# Substitutions in a nanobody against a DUF2750 protein

The target was a DUF2750 domain-containing protein from Gammaproteobacteria.

Target sequence: MSDTLNDTAQFTPEQRLSYLVKECIANKQVWILTDQDGCVMLNTEDEDCTPVWPSEAFAQAWATGEWSECEPKAIDLKTWHSRWTHGLEDDDVAIAVFPSEDEEGLVISAQEFDFELKTKAKK

Starting nanobody (VHH) binder, numbered sequentially along the chain: QLQLVESGGGLVQAGGSLRLSCTASGSYLRMGWFRQGPGKEREFVASILARRGKTYYVDSVKGRFTISRDNAKNTLYLQMNSLKSEDTAVYYCAARNRFDPLDFKHWGKGTRVTVSS

The two are predicted to dock like this:
Amino acid sequence: MSDTLNDTAQFTPEQRLSYLVKECIANKQVWILTDQDGCVMLNTEDEDCTPVWPSEAFAQAWATGEWSECEPKAIDLKTWHSRWTHGLEDDDVAIAVFPSEDEEGLVISAQEFDFELKTKAKK
Amino acid sequence: QLQLVESGGGLVQAGGSLRLSCTASGSYLRMGWFRQGPGKEREFVASILARRGKTYYVDSVKGRFTISRDNAKNTLYLQMNSLKSEDTAVYYCAARNRFDPLDFKHWGKGTRVTVSS
């Protein structure tokens, strides 16, 4: 998607999930932010989660402040399904759906995100 | 940097008990214990999640070992009961403070446990 940062600014949380899933399927990858210790972690009152993005550009745009030393990384969908979903489940880490500078967005389980990716990929 | 300091290892007779401790210098997502016996590769023993305290054990120690924690002291424990000679190993505390599906990134120096008959 060309300059979609402006187009997505008004998305509802549900629209951000739909867009994320669509883009991850189309590009066969999920974008995360990492440093030498691992993924960025966002801790809410109820759960630990890691944010994911539909593209490098969105992940890079979010990497400010305390996260400025982190870098975007693409995880291909095969690796996501076979390793990441299971690891996240084992560590009880949820998915923060496509957060922006001002919004943290939905938080869903790794299983639920994996289900969305698999079911929407079948069309 | 997250630092891990183990203690509690020693010599114990078969059938006996020992409690290992590991104090962490900061917060963690998951902590656990691994061990390496003579001539063997390092193997997983037990782990615990910080938030909800869910525990995991390798089959060979289920019912004999109990992992627990004291959040006030930021300390992990491994209570080892009904010890067997095959439990002889260097026991390592390990932690991850960020999610990474491949690695525990932080390791203690280990504490030796010897089980004699």

All structures and outcomes described here were predicted by computation, and none was measured.

1. The first candidate changed the binder from R to I at position 98 and F to I at position 99. It ranked far worse than the starting design, which remained the parent sequence. Binder R98 had formed a salt bridge with target D35 and hydrogen bonds to the backbone of G38 and C39, while binder F99 had rested against target W84, G87, L88 and D91. The new complex could not be modelled reliably, and the two effects could not be separated.

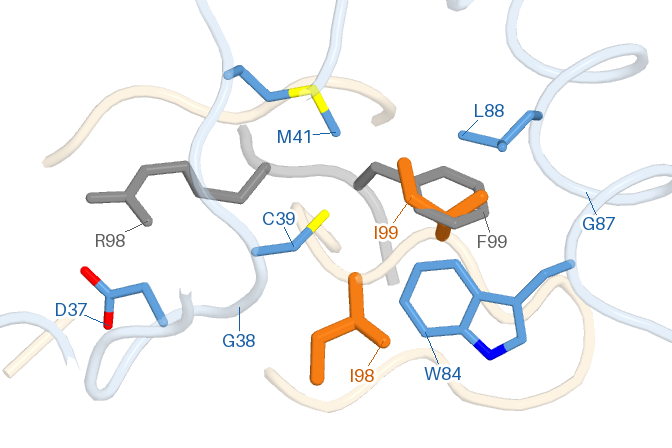
R to I at position 98 and F to I at position 99 near target D37, C39, M41, W84 and L88, with old side chains gray, new ones orange and target residues blue. Here and below, any dashes link polar atoms that lie close in one sampled model; the text counts only contacts that most of the models share.

2. The substitution L to G at position 102 was predicted to stabilize the complex greatly. Binder L102 had leaned on target R83, whereas glycine made no lasting contact, and binder R96 also lost its packing against target D91. These losses did not explain the gain, though glycine may have let the loop adopt a more favorable conformation. This candidate became the parent sequence.

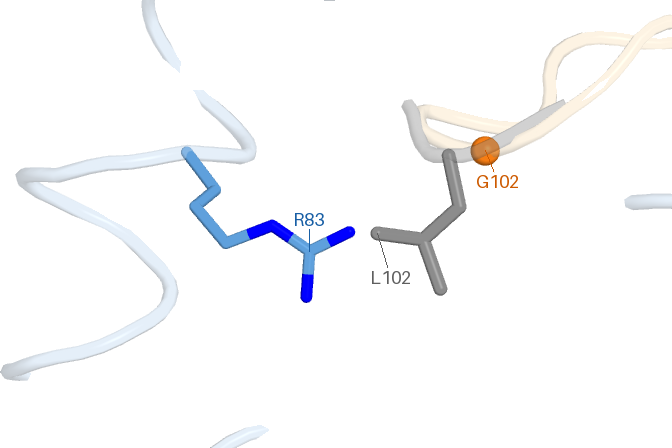
L to G at position 102, beside target R83.

3. Three substitutions came together: N to R at position 97, D to Y at position 100 and D to E at position 103. The modelled interface improved, and all three were carried forward. Binder N97 had only grazed target M41, but R97 formed a salt bridge with target D37. Binder D100 had scarcely reached target G38, whereas Y100 lay against target G38 and W84 and hydrogen-bonded to K73. Position 103 made no stable contact with either side chain. Adding a positive charge and removing a negative one plausibly suited this acidic target, although no substitution was tested alone.

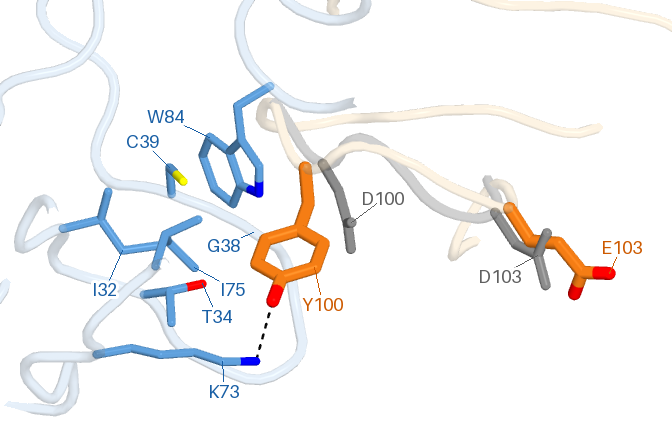
D to Y at position 100 and D to E at position 103, with target residues including G38, K73 and W84.

4. With R to Y at position 96, predicted binding was weaker than for the parent sequence. Binder R96 had formed a salt bridge with target D91. Tyrosine still touched that aspartate and hydrogen-bonded to it, but a neutral partner probably could not replace the charge pair. Binder H106 also lost its hydrogen bond to target D37.

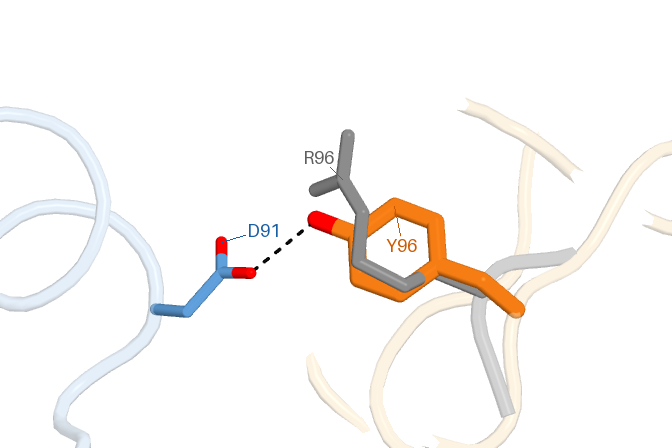
R to Y at position 96, beside target D91.

5. The candidate with L to K at position 29 ranked worse. Binder L29 had sat against target D91 and V93. Lysine gained a salt bridge with target D48 and a hydrogen bond to the D91 backbone, but left V93. Nearby, the salt bridge to target D92 passed from binder R52 to K54. Even on an acidic surface, this site may have been too enclosed to welcome a charge in place of leucine.

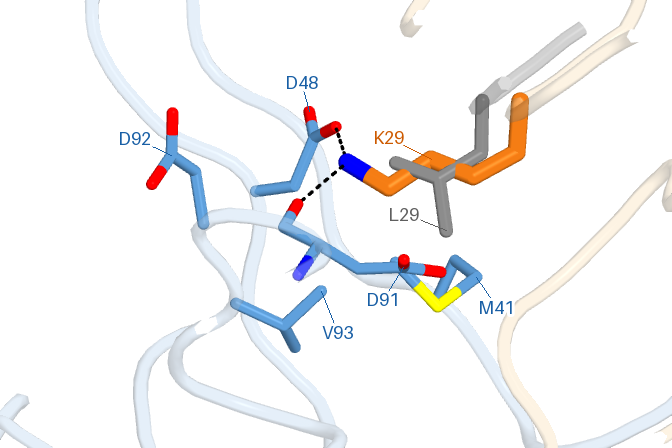
L to K at position 29, among target M41, D48, D91, D92 and V93.

6. Changing P to W at position 101 was predicted to destabilize the complex severely. Proline had touched only target W84, and tryptophan added T79 and R83. However, binder R97 lost its packing against target D37, and binder R98 its packing against target G38 and W67. The bulky indole may have won its contacts by displacing the neighboring part of the loop.

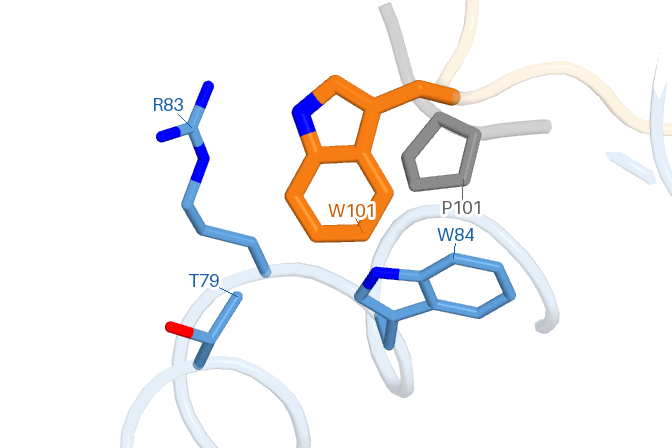
P to W at position 101, with target T79, R83 and W84.

7. This candidate combined Y to N at position 56 with P to Y at position 101. Predicted binding was stronger, and both substitutions entered the parent sequence. Binder Y101 spread across target I75, T79, R83 and W84, where proline had reached only W84. Binder N56 gave up the tyrosine's hydrogen bond to the target D90 backbone, but binder K54 took over that bond and paired with target D92. The broader coverage at position 101 may have outweighed the hydrogen bonds that binder R98 lost to target G38 and C39, though neither substitution could be credited alone.

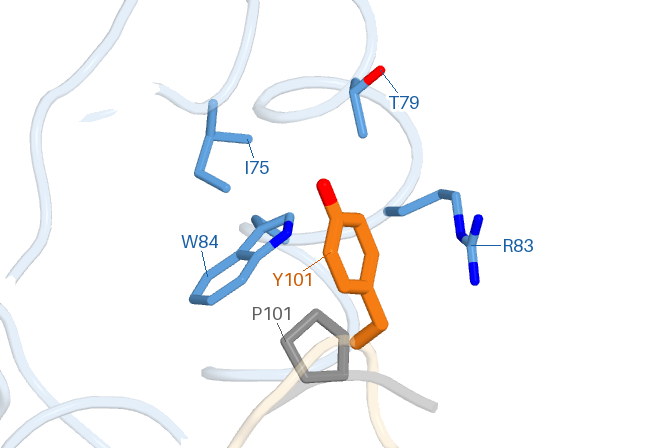
P to Y at position 101, with target I75, T79, R83 and W84.

8. After R to K at position 51 and F to H at position 99, the modelled interface deteriorated sharply. Binder R51 had hydrogen-bonded to the backbone of target T44, E45 and E47. Lysine, lacking arginine's branched array of donors, held only T44 among these, though it kept the salt bridge with target D48. Binder H99 retained the phenylalanine's contacts and added a hydrogen bond to target D91, but put a polar ring against W84 and L88. Either change could have been costly.

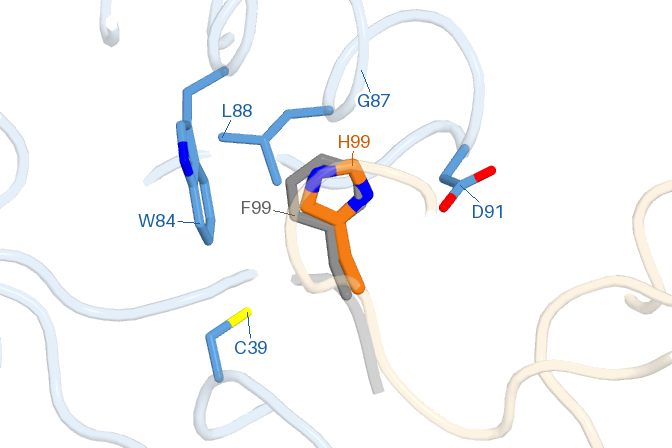
F to H at position 99, among target C39, W84, G87, L88 and D91.

9. The substitutions were L to T at position 29, Y to V at position 101 and H to R at position 106. The candidate ranked far worse and had no dependable placement on the target. In the parent sequence, binder L29 had contacted target M41, D91 and V93, binder Y101 had covered the patch around target W84, and binder H106 had just brushed target D37. Shortening two well-seated side chains was a possible cause, but there were no new contacts to inspect.

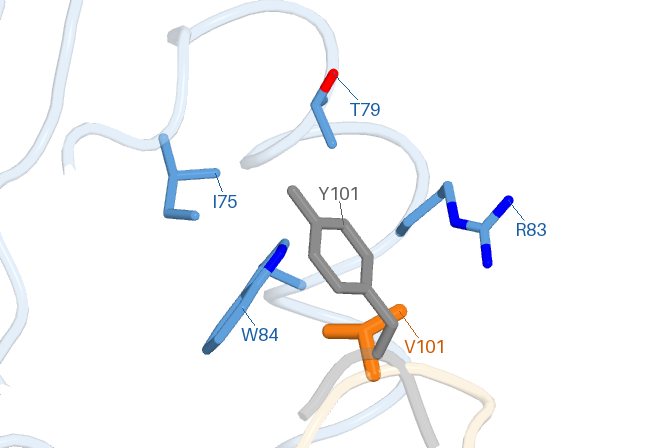
Y to V at position 101, with target I75, T79, R83 and W84.

10. Pairing L to K at position 29 with R to V at position 30 made predicted binding much weaker. Binder K29 again reached target D48, this time leaving M41 and V93. Binder R30 had supplied a salt bridge to target D91 and a hydrogen bond to the D90 backbone, while valine hardly reached D91. The drop exceeded that for lysine alone in candidate 5, suggesting that R30 mattered, although the parent sequences differed.

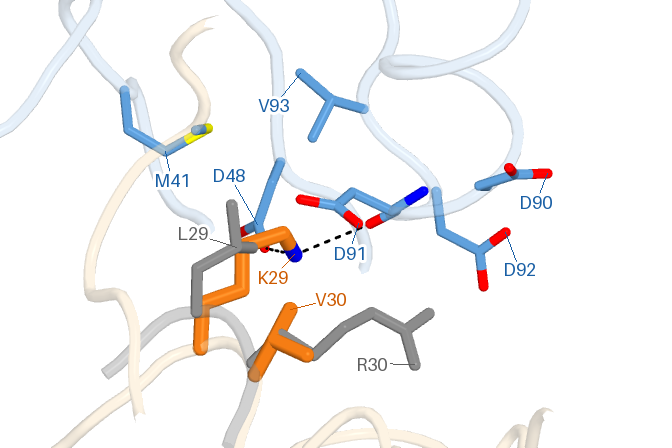
L to K at position 29 and R to V at position 30, near target M41, D48, D90, D91 and V93.

11. Together, F to Q at position 99 and Y to F at position 101 were predicted to destabilize the complex markedly. Binder Q99 kept the backbone hydrogen bond with target C39 and added bonds to G87 and D91, but lost contact with W84. Binder F101 touched the same target residues as tyrosine had. This pointed to lost aromatic packing at position 99, without excluding a role for the missing hydroxyl at 101.

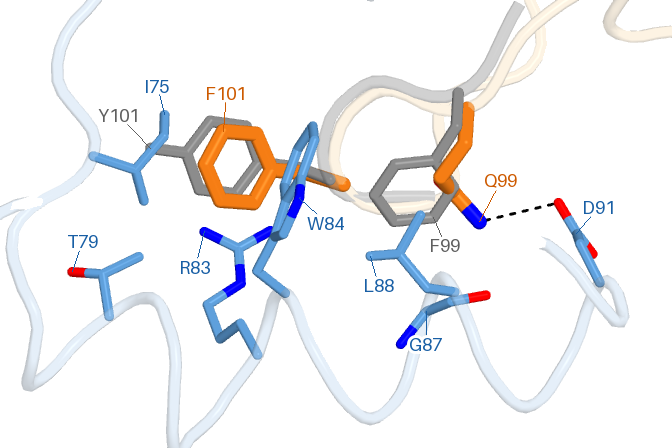
F to Q at position 99 and Y to F at position 101, near target I75, R83, W84, G87 and D91.

12. A candidate carrying L to F at position 29 and K to Y at position 105 ranked far below the parent sequence. Binder F29 kept the leucine's contacts and added target D48, while binder R30 and R51 lost hydrogen bonds to target D90 and E45, respectively. Binder K105 had bonded to the target Q36 backbone and lain along D37, but tyrosine only skimmed Q36. Crowding at position 29 and the loss of a positive charge beside an acidic loop were both plausible causes.

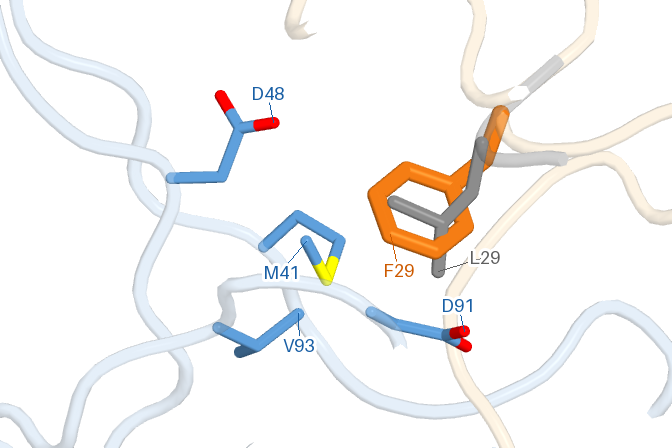
L to F at position 29, among target M41, D48, D91 and V93.

13. With K to W at position 54 and Y to D at position 101, predicted binding was essentially unchanged, and neither substitution was kept. Binder W54 lay against target D92 without the lysine's salt bridge or its bond to D90. Binder D101 left target I75 and T79 but formed a salt bridge with R83 and a hydrogen bond to W84. Binder R98 also recovered its bonds to target G38 and C39. The gains and losses appeared to cancel.

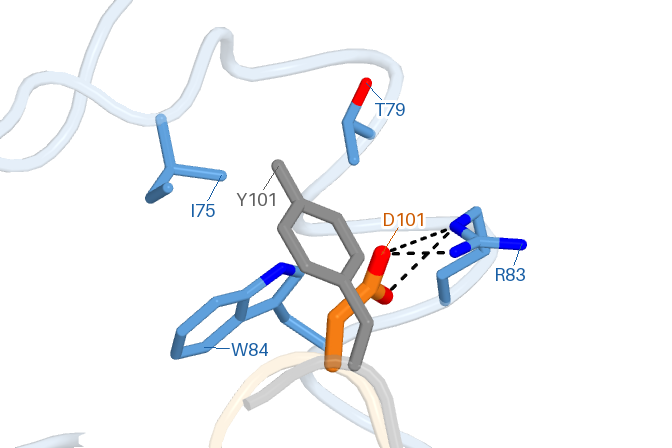
Y to D at position 101, with target I75, T79, R83 and W84.

14. The single substitution Y to W at position 101 caused the modelled interface to deteriorate greatly. Tryptophan stayed against target R83 and W84 and bonded to the R83 backbone, but lost I75 and T79. Binder Y100 lost its packing against target K73 and W84, and binder R97 its salt bridge with target D37. As in candidate 6, the larger ring seemed to unsettle its neighbors.

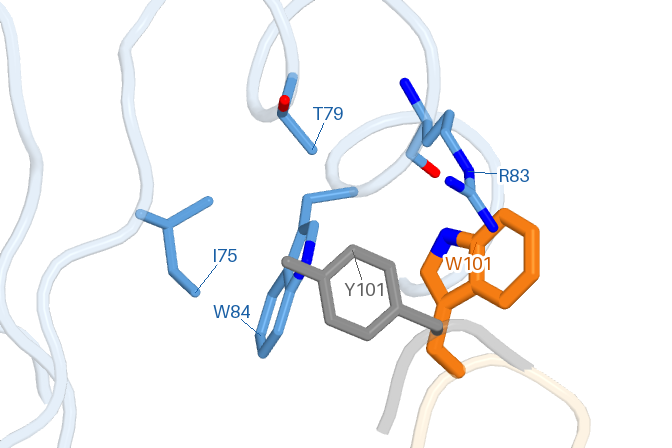
Y to W at position 101, beside target I75, T79, R83 and W84.

15. The candidate with F to W at position 99 ranked about level with the parent sequence, which was retained. Binder W99 preserved the backbone bond with target C39 and the contacts with W84, G87 and L88, adding contact with D91 and a hydrogen bond to the G87 backbone. This site apparently had room for a larger hydrophobic ring, though the extra contacts brought no clear benefit.

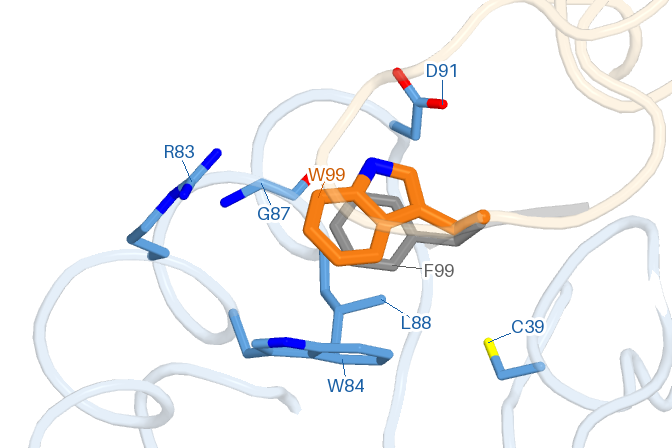
F to W at position 99, among target C39, R83, W84, G87, L88 and D91.

16. This candidate introduced L to F at position 29, R to K at position 96 and Y to I at position 101. Predicted binding was weaker. Binder F29 again added target D48, and binder R51 lost its bonds to target E45 and E47. Binder K96 kept the positive charge but not the salt bridge with target D91, perhaps because lysine has a shorter reach. Binder I101 touched only target R83 and W84. The cost could not be assigned to any one substitution.

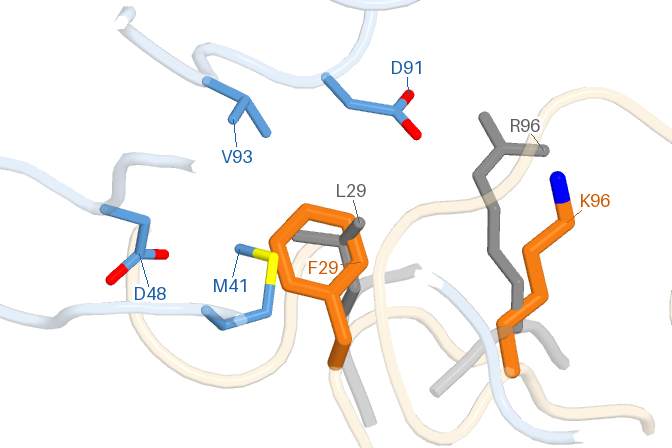
L to F at position 29 and R to K at position 96, with target M41, D48, D91 and V93.

17. On its own, R to Y at position 51 was predicted to destabilize the complex. Arginine had engaged the target loop from T44 to D48 through backbone hydrogen bonds, close packing and a salt bridge with D48. Tyrosine offered only hydrogen bonds to the backbone of target E45 and D46. This acidic loop probably preferred a charged group able to donate in several directions.

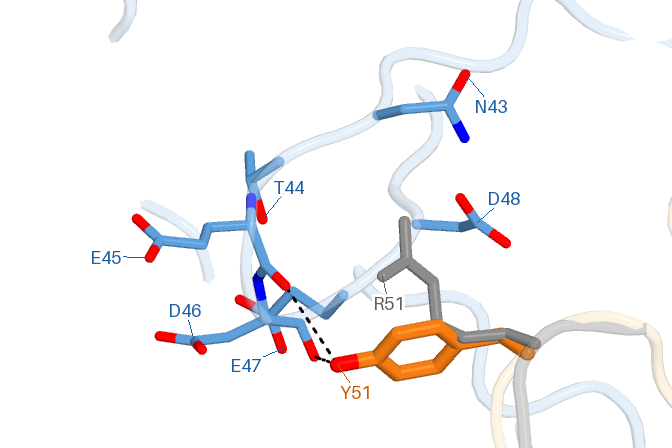
R to Y at position 51, beside target N43 through D48.

18. Changing R to K at position 97 left the ranking about the same, and arginine was kept. Binder R97 had formed salt bridges with target D35 and D37, whereas lysine simply rested against D37. Binder R96 gained packing against target D91, and binder R98 a bond to the target C39 backbone. Those gains may have compensated, or a nearby positive charge may have been enough.

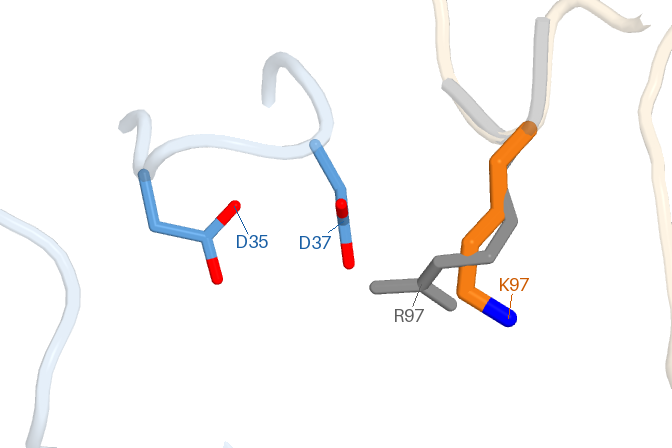
R to K at position 97, with target D35 and D37.

19. With F to L at position 99 and H to N at position 106, the candidate ranked far worse, and no trustworthy arrangement of the complex emerged. Binder F99 had been seated against target W84, G87 and L88, while binder H106 had made only marginal contact with target D37. Loss of the phenyl ring was therefore the likelier cause, although it was not isolated.

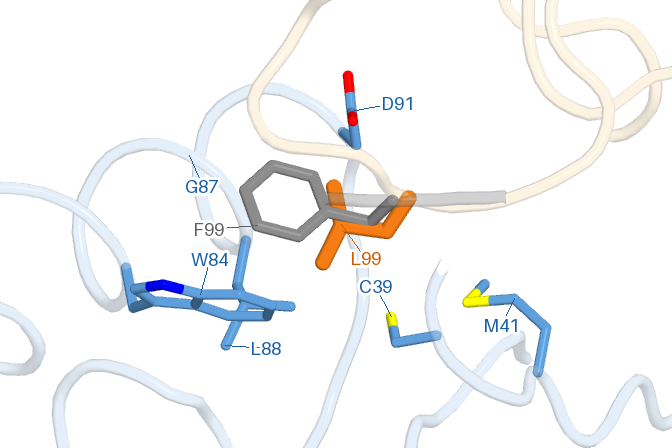
F to L at position 99, among target C39, M41, W84, G87, L88 and D91.

The best design overall was candidate 7, which ranked far better than the start and had a confidently predicted interface. It carried Y to N at position 56, N to R at position 97, D to Y at position 100, P to Y at position 101, L to G at position 102 and D to E at position 103.

Final sequence: QLQLVESGGGLVQAGGSLRLSCTASGSYLRMGWFRQGPGKEREFVASILARRGKTNYVDSVKGRFTISRDNAKNTLYLQMNSLKSEDTAVYYCAARRRFYYGEFKHWGKGTRVTVSS

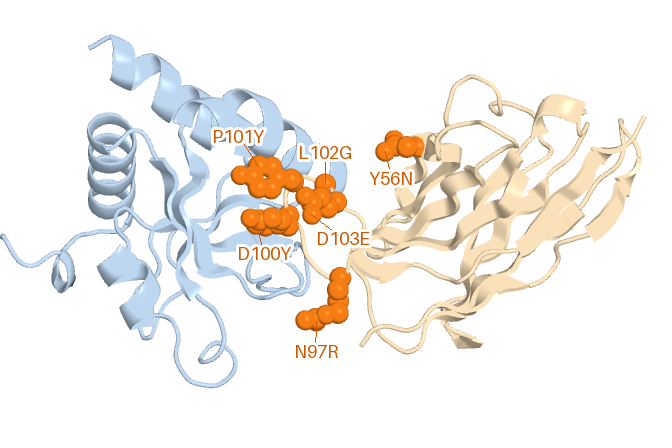
The whole final complex, with the target pale blue, the binder pale orange and side chains that differ from the start shown as orange spheres.

The predictions favored a binder that met the target's acidic residues with positive side chains. Binder R51 held the target loop from T44 to D48, binder R30, K54 and R96 engaged target D90 to D92, and binder R97, R98 and K105 faced target D35 to D37. Arginine was preferred over tyrosine at positions 51 and 96, while lysine served about equally well at 97.

Around target W84, the predictions favored aromatic binder residues: phenylalanine or tryptophan at 99 and tyrosine at 100 and 101, followed by glycine at 102, the only substitution to give a large gain alone. Aspartate at 101 was tolerated in one pairing. Leucine remained the preferred residue at binder position 29, against target M41 and V93.

The predictions disfavored tryptophan at 101 and lysine at 29. Candidates with aliphatic or more polar residues at 99, or without R30 or R98, also ranked poorly, though always alongside other substitutions. A new hydrogen bond or salt bridge often failed to improve predicted binding when it came at the expense of nonpolar packing or of a neighbor's contacts.